The target is a tetrahaem cytochrome domain-containing protein from Gammaproteobacteria, possibly a single domain of it, and the binder is a nanobody.

Target sequence: MKTILTAMLSLLLTVTASWVYADAEPDWKSLATEYTLKPHHQKLKFDCVMCHQGNDPEAFEPLETESCLSCHGSAKIVADRLQFMDPNHTNPHNSFHDGLSLDCYECHAEHEPSTNLCADCHTTTSWMGKVP

Starting design: QVQLQESGGGLVQAGGSLRVSCAASGRGVEKYIMAWFRQAPGKEREFLAAMNSDGSTKYGDSVRGRFTISRDYAKNSVDLQLDGLRPEDTAVYYCAAVWGKRLSVRPENYRYWGQGTQVTVSS

Structure prediction before any mutation:
């Protein structure tokens, strides 16, 4: 009888602890500190779910271009912001290689430094700043 | 969020073969570009091979025809088969990953890195 009661009590404590942990609200404040935004998005005070689907940060996946365009409009709208570069064929959002079809995440990152895809083949310092 | 762990390095005779493996974990990691680099002492990190999630591949010039990248989606691993090994292939071999669609030869375009596995080829 003592052995069965001890085993049952241990099982109840294990289940209870698991349930309490599973029901905990994500620590959004700590996550926001760990996953900082670029300055121009930071000042808009976005919640994580403004970009990510769902409300479980453990289930978040890398963003697709469609997530960016939900606010930025279209690839053409983004390219037109730099249309002054088109005569020189240096508009990264309307390039000779990809036109309007280059995905945002090929260069832009929100929580880490962005990368310059063009620099794989070009010396870009004369016509391109840092990718925000 | 992505974690990479290399294994399978060791000592091998010139002309021999070795298989290095990269265990990958993390949400959506099967959609990531996976690549292999190496670094010999005092040298820059060198691109060896990369594979996109659609199975397309790119190889570095020094290893084309000798090294083969492959992906095991059931095990979440990316392997590099090293054939025809030479003493100049001696290096630490690194697995790398990034979200994207274009296979890059530049280490700075890869966000996540493993710890590396030593491959030593004796003459």
């Amino acid at each position: 009888m003592k052995t069965i009661l001890t085993a049952m009590l241990s099982l109840l404590l294990t289940v209870t602890a698991s349930w309490v942990y599973a029901d905990a609200e994500p620590d959004w404040k700590s996550l926001a500190t760990e996953y900082t935004l670029k300055p121009h998005h930071q000042k808009l005070k976005f919640d994580c779910v403004m970009c990510h689907q769902g409300n479980d940060p453990e289930a978040f996946e890398p963003l697709e271009t469609e997530s960016c365009l939900s606010c930025h409009g279209s690839a053409k709208i983004v390219a037109d912001r730099l249309q002054f570069m088109d005569p020189n064929h240096t508009n990264p959002h309307n390039s000779f290689h990809d036109g309007l079809s280059l995905d945002c995440y090929e260069c832009h990152a929100e929580h880490e430094p962005s990368t310059n895809l063009c620099a794989d083949c070009h010396t870009t310092t004369s016509w391109m700043g840092k990718v925000p | 969020q992505v974690q990479l762990q290399e294994s399978g390095g060791g000592l091998v005779q010139a002309g021999g073969s070795l298989r290095v493996s990269c265990a990958a974990s993390g949400r959506g990691v099967e959609k990531y570009i996976m690549a292999w680099f190496r670094q010999a002492p005092g040298k820059e990190r060198e691109f060896l091979a990369a594979m996109n999630s659609d199975g397309s591949t790119k190889y570095g010039d020094s290893v084309r025809g000798r090294f083969t990248i492959s992906r095991d989606y059931a095990k979440n691993s990316v392997d590099l088969q090293l054939d025809g090994l030479r003493p100049e292939d001696t290096a630490v071999y690194y697995c790398a990953a990034v979200w994207g669609k274009r296979l890059s030869v530049r280490p700075e375009n890869y966000r996540y890195w493993g710890q590396g596995t030593q491959v030593t080829v004796s003459s």

Residues are numbered sequentially along each chain, without an antibody scheme. The starting design sits on an acidic surface, mainly through its CDR3 loop, which reaches from target Pro62 across Tyr105 and Glu106 to Asp120. In CDR1, Arg27 and Lys31 form salt bridges with target Glu58 and Glu61.

All structures here are predicted, and all changes in binding are computed from them rather than measured. Each candidate is made from and compared with the best design so far, called the reference.

## Lysine 101 to asparagine

In the binder's CDR3, Lys101 forms a salt bridge with target Asp103 and also contacts Tyr105 and Glu106. Substituting asparagine is computed to be unfavorable. The candidate cannot be placed reliably, but a shorter, neutral side chain probably lacks the reach and charge this site suits. Lysine stays.

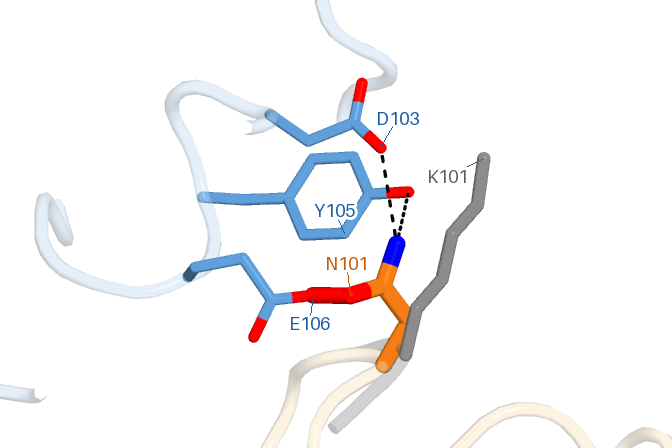
Lysine 101 to asparagine, with the old side chain gray, the new one orange, and target Asp103, Tyr105 and Glu106 blue. Each close-up shows one of several predicted models, with close polar atoms joined by dashes; the text follows the consensus of the predictions, so the two can differ.

## Arginine 111 to asparagine

Binder Arg111, late in CDR3, rests against target Glu112. With asparagine there, the design is more likely to bind, by the model, and becomes the reference. Asn111 keeps that contact and hydrogen bonds to the backbone of target Pro113. Binder Asn109 gains contacts with target Thr115 and Asn116, while binder Arg106 loses a hydrogen bond to target Ala119. The smaller residue may let the loop settle closer.

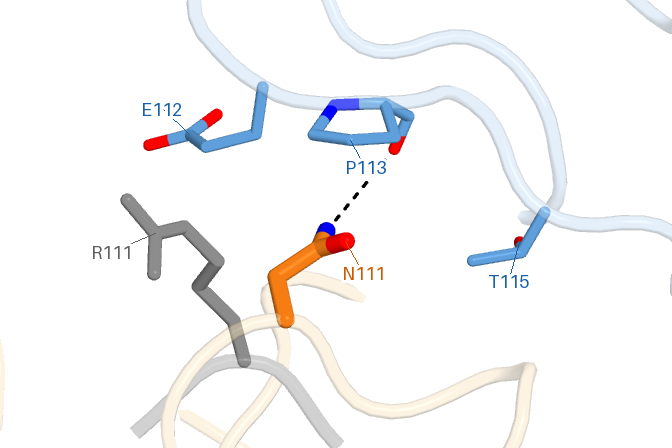
Arginine 111 to asparagine, beside target Glu112, Pro113 and Thr115.

## Tryptophan 99 to phenylalanine

Trp99 of CDR3 lies against target Pro62 and Tyr105 and hydrogen bonds to the Leu63 backbone. Phenylalanine is computed to be about neutral, so tryptophan remains. The new ring keeps both packing contacts without the hydrogen bond, suggesting that packing matters more here.

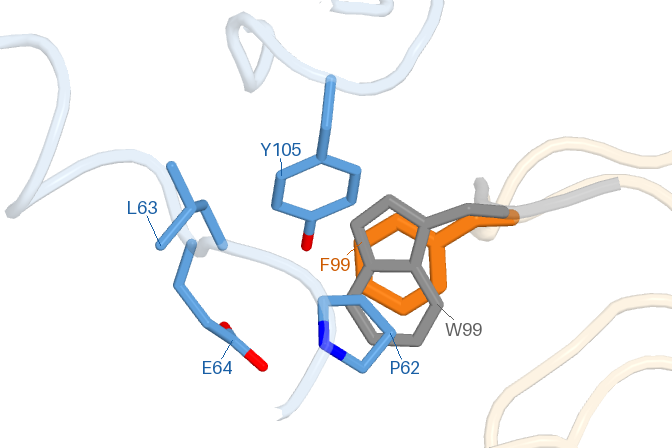
Tryptophan 99 to phenylalanine, among target Pro62, Leu63, Glu64 and Tyr105.

## Arginine 106 to tyrosine

Arg106 of CDR3 leans on target Ala119 and Asp120. Tyrosine makes the candidate far less likely to bind, by the model, and is dropped. No dependable structure emerges, though a rigid ring may fit poorly against this helical stretch of the target.

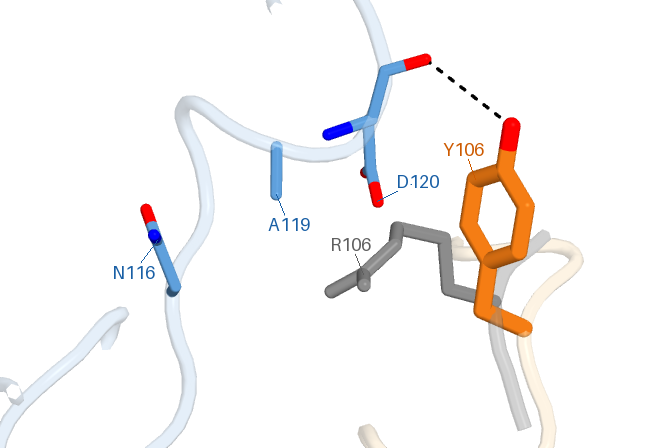
Arginine 106 to tyrosine, near target Asn116, Ala119 and Asp120.

## Lysine 101 to arginine

In the reference, binder Lys101 pairs with target Asp103 and lies along Tyr105. The arginine candidate is about as likely to bind, by the model, and is not adopted. Arg101 keeps the packing, pairs with target Glu64 instead, and makes a backbone hydrogen bond to target Glu106. Either long, positive side chain seems to serve.

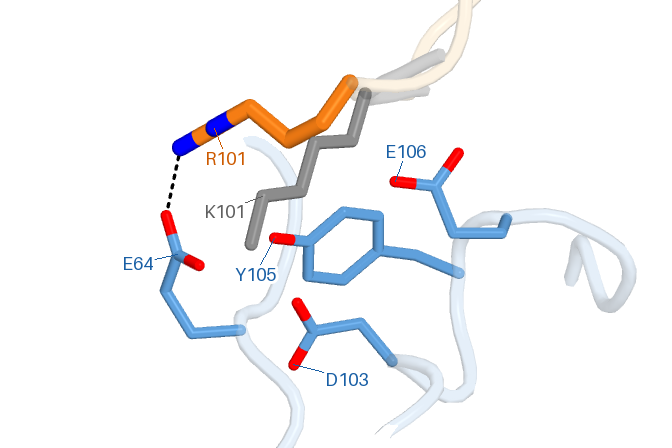
Lysine 101 to arginine, with target Glu64, Asp103, Tyr105 and Glu106.

## Arginine 106 to glycine

This substitution removes the binder side chain that touches target Ala119 and Asp120. It is computed to make little difference, and the reference stands. Gly106 hydrogen bonds to target Asp120 through its backbone, and the arginine side chain appears dispensable.

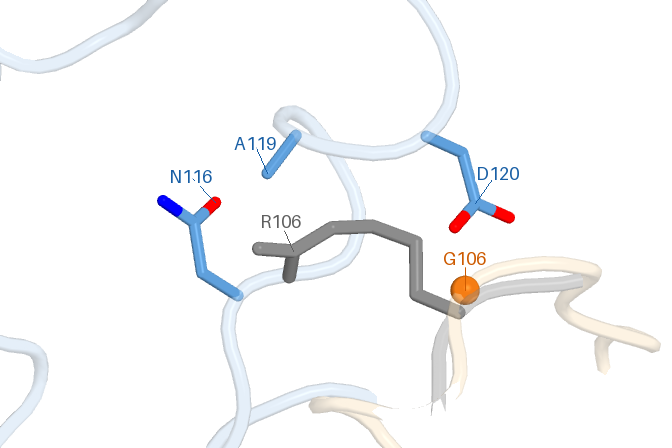
Arginine 106 to glycine, near target Asn116, Ala119 and Asp120.

## Glycine 100 to arginine

Gly100 of CDR3 only grazes target Tyr105. Arginine is computed to be favorable and is carried forward. It forms a salt bridge with target Glu106, hydrogen bonds to that residue's backbone and to Thr115, and packs against Glu106 and Leu117. It probably fills unused space while bringing a complementary charge.

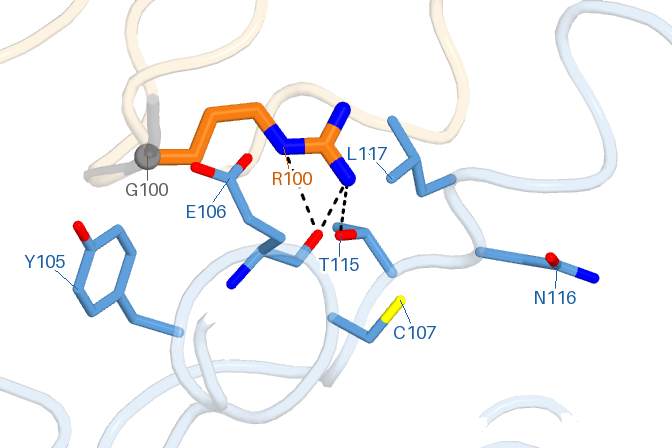
Glycine 100 to arginine, with target Tyr105, Glu106, Thr115 and Leu117.

## Asparagine 111 to lysine

Binder Asn111 touches target Glu112 and bonds to the Pro113 backbone. Lysine is computed to be strongly unfavorable, so asparagine stays. The candidate's placement is uncertain. Since arginine also trails asparagine, a compact polar group seems to suit this spot better than a long positive one, despite the nearby glutamate.

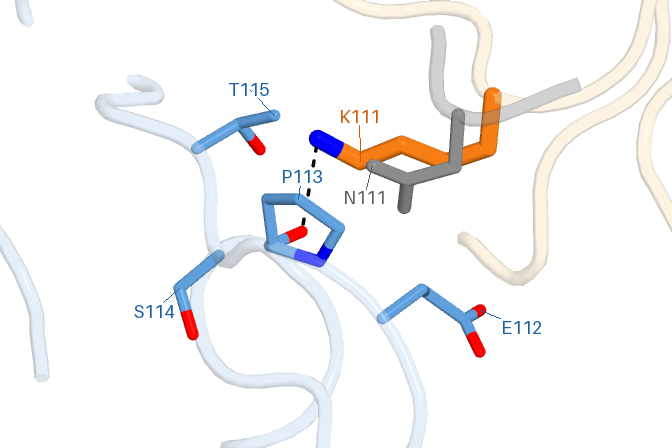
Asparagine 111 to lysine, beside target Glu112, Pro113, Ser114 and Thr115.

## Tryptophan 99 to glutamate

Glutamate replaces the binder ring that covers target Pro62 and Tyr105 and bonds to Leu63. By the model, this candidate is much less likely to bind, and it is set aside without a trustworthy structure. Unlike phenylalanine, glutamate gives up the aromatic surface and would bring negative charge near target Glu64; either could be responsible.

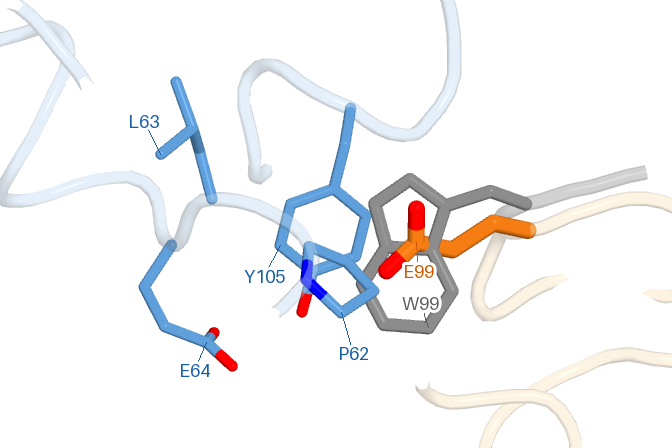
Tryptophan 99 to glutamate, among target Pro62, Leu63, Glu64 and Tyr105.

## Tyrosine 112 to threonine

At the end of CDR3, binder Tyr112 packs and hydrogen bonds with target Glu112. The computed effect of threonine is roughly neutral, and tyrosine is retained. Thr112 hardly reaches the glutamate, which suggests that those contacts contribute little.

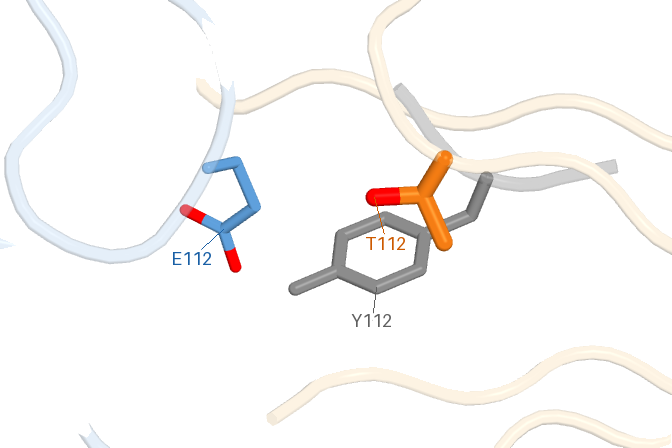
Tyrosine 112 to threonine, opposite target Glu112.

## Asparagine 109 to glutamine

Asn109 of CDR3 touches target Thr115 and hydrogen bonds to Asp120 and the Asn116 backbone. Glutamine leaves predicted binding about level and is not kept. It hydrogen bonds to all three target residues, although binder Gln1 loses a bond to target Tyr35 and binder Arg106 leaves target Ala119. Either amide apparently fits.

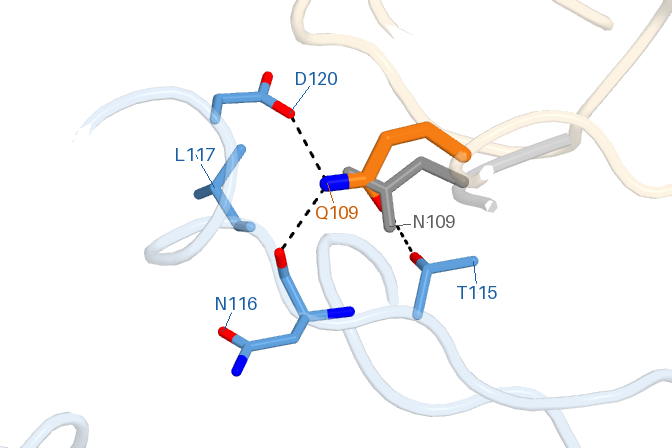
Asparagine 109 to glutamine, with target Thr115, Asn116 and Asp120.

## Serine 104 to aspartate

Ser104 of CDR3 hydrogen bonds to target Asp120. Aspartate is computed to be highly unfavorable, and serine remains. The model finds no convincing arrangement, but repulsion between two neighboring carboxylates is a likely cause.

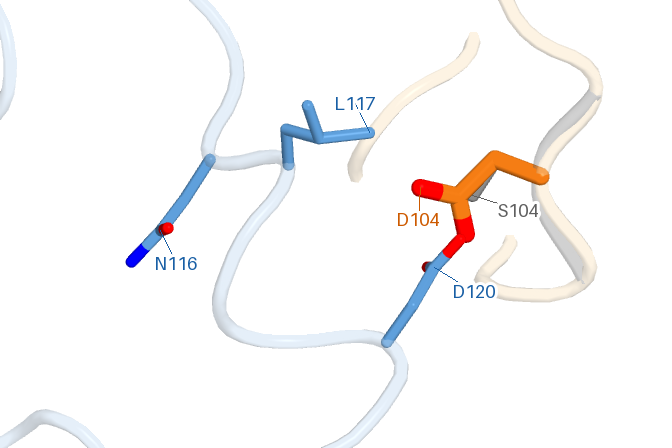
Serine 104 to aspartate, overlaid on the earlier design's pose, with target Asn116, Leu117 and Asp120.

## Arginine 106 to tyrosine, with Arg100 present

Binder Arg106 still rests on target Ala119 and Asp120, and tyrosine is now tried in a reference carrying Arg100. The candidate is far less likely to bind, by the model, and is discarded. Tyr106 packs against target Asp120 and bonds to its backbone. Binder Arg100 gains a salt bridge to that aspartate but loses its bond to the target Glu106 backbone, and binder Arg27 gains packing with target Tyr35. The ring may disturb the loop, though these contacts do not explain so large a drop.

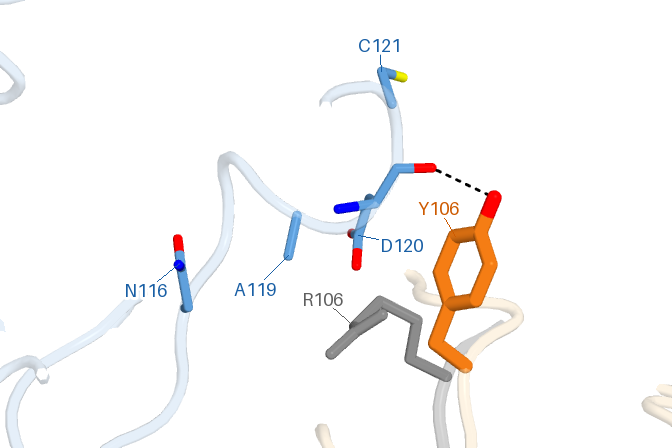
Arginine 106 to tyrosine, near target Asn116, Ala119, Asp120 and Cys121.

## Arginine 100 to serine

Binder Arg100 engages target Glu106, Thr115 and Leu117. Shortening it to serine is computed to be unfavorable, so arginine stays. Ser100 makes just a hydrogen bond to target Glu106. Like glycine, it presumably lacks the length and charge to do more.

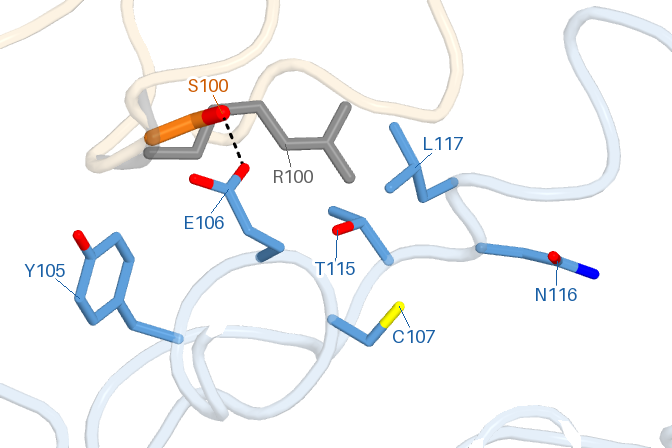
Arginine 100 to serine, with target Glu106, Thr115 and Leu117.

## Arginine 27 to phenylalanine

In CDR1, Arg27 forms a salt bridge with target Glu58 and hydrogen bonds to Tyr35 and the Pro57 backbone. Phenylalanine is computed to be very unfavorable and is rejected. The ring finds no lasting partner, and binder Gln1 loses its backbone bond to target Tyr35. The substitution probably removes a polar anchor.

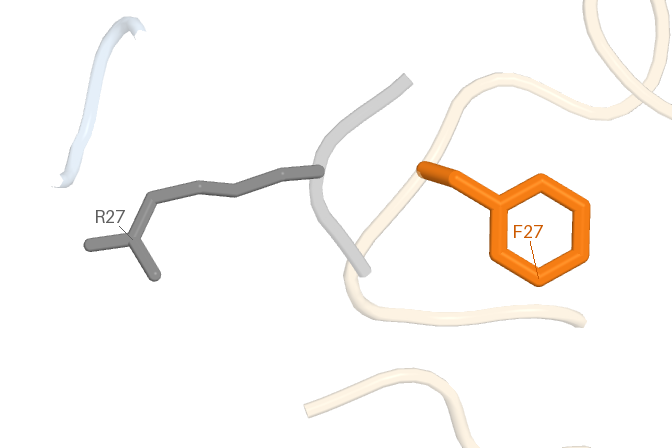
Arginine 27 to phenylalanine, with the old binder overlaid on the new pose and no target residue close enough to draw.

## Lysine 101 to isoleucine

Binder Lys101 now pairs with target Glu64 and contacts Tyr105 and Glu106. Isoleucine leaves the design much less likely to bind, by the model, and the reference is unchanged. No reliable contacts can be read. Together with asparagine and arginine, this points to a need for length and positive charge, and branching near the backbone may add a penalty.

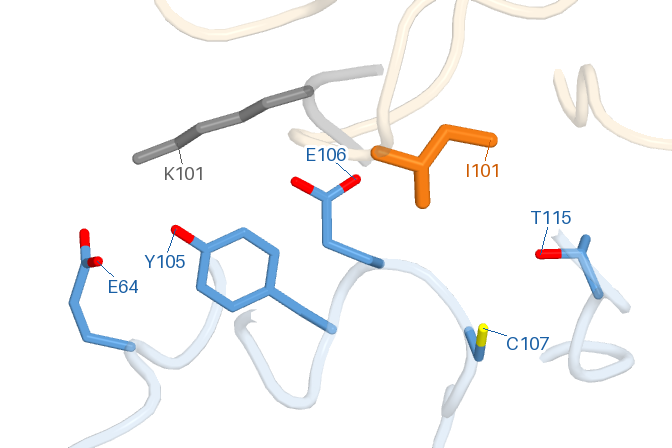
Lysine 101 to isoleucine, with target Glu64, Tyr105 and Glu106.

## Glutamate 30 to lysine

Glu30 of CDR1 has no stable contact with the target. Lysine is computed to be favorable and enters the reference. Lys30 has no stable contact either, but binder Arg27 and Lys31 gain packing with target Pro57 and Glu61, respectively. The charge reversal may help CDR1 approach the acidic surface.

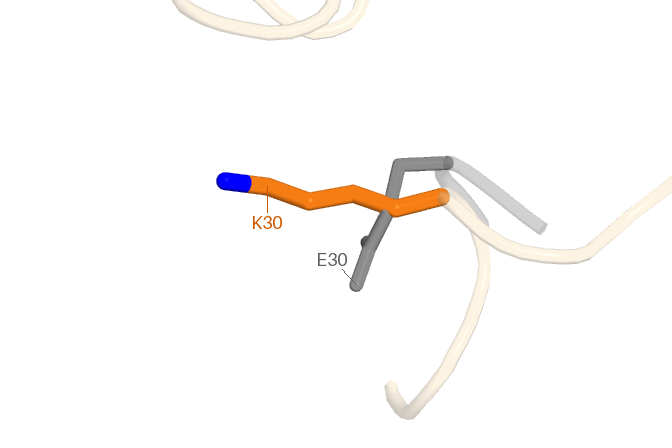
Glutamate 30 to lysine, with no target residue near enough to show.

## Glutamate 108 to histidine

Glu108 of CDR3 just brushes target Thr115. By the model, the histidine candidate is less likely to bind, so glutamate stays. His108 only skims target Thr115, Asn116 and Ala119. Binder Arg106 trades packing with target Ala119 for a bond to the Asp120 backbone, and binder Arg27 loses packing with target Pro57. These shifts offer no clear cause.

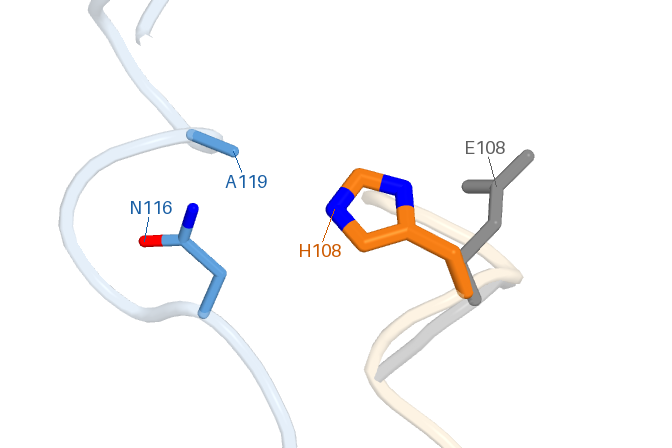
Glutamate 108 to histidine, near target Asn116 and Ala119.

## The resulting design

The best design combines arginine 111 to asparagine, glycine 100 to arginine and glutamate 30 to lysine. By the model, it is far more likely to bind than the starting design, and its interface is predicted with confidence.

Final sequence: QVQLQESGGGLVQAGGSLRVSCAASGRGVKKYIMAWFRQAPGKEREFLAAMNSDGSTKYGDSVRGRFTISRDYAKNSVDLQLDGLRPEDTAVYYCAAVWRKRLSVRPENYNYWGQGTQVTVSS

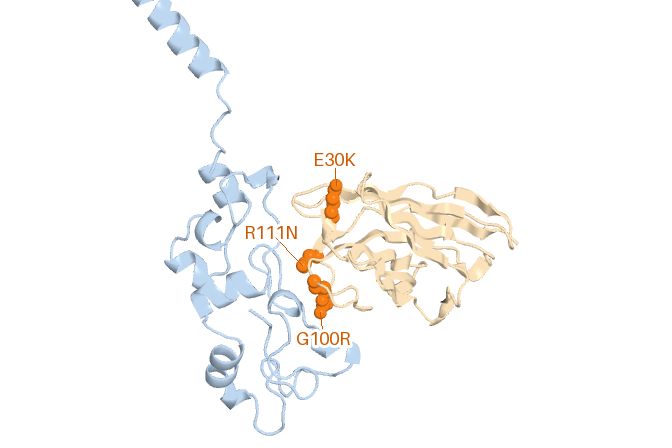
The final complex, with the target pale blue, the binder pale orange, and side chains that differ from the start as orange spheres.

## What the target wants

The predictions favor long, positive binder side chains where they can reach target carboxylates: Arg27 at Glu58, Arg100 at Glu106, and lysine or arginine 101 at Glu64 or Asp103. Binder Lys31 and Arg102 also form salt bridges, but neither is tested by substitution. Lysine is preferred to glutamate at binder position 30 even without direct contact.

Elsewhere on the binder, they favor an aromatic ring at 99 over target Pro62 and Tyr105, serine at 104 and an amide at 109 facing target Asp120, and asparagine at 111 beside the target Pro113 backbone. Binder positions 106 and 112 tolerate smaller residues.

The binder substitutions to avoid are acids at 99 or 104, short or neutral residues at 100 and 101, phenylalanine at 27, tyrosine at 106 and histidine at 108. Positive charge must also fit its site: at binder position 111, the predictions place both lysine and arginine behind asparagine.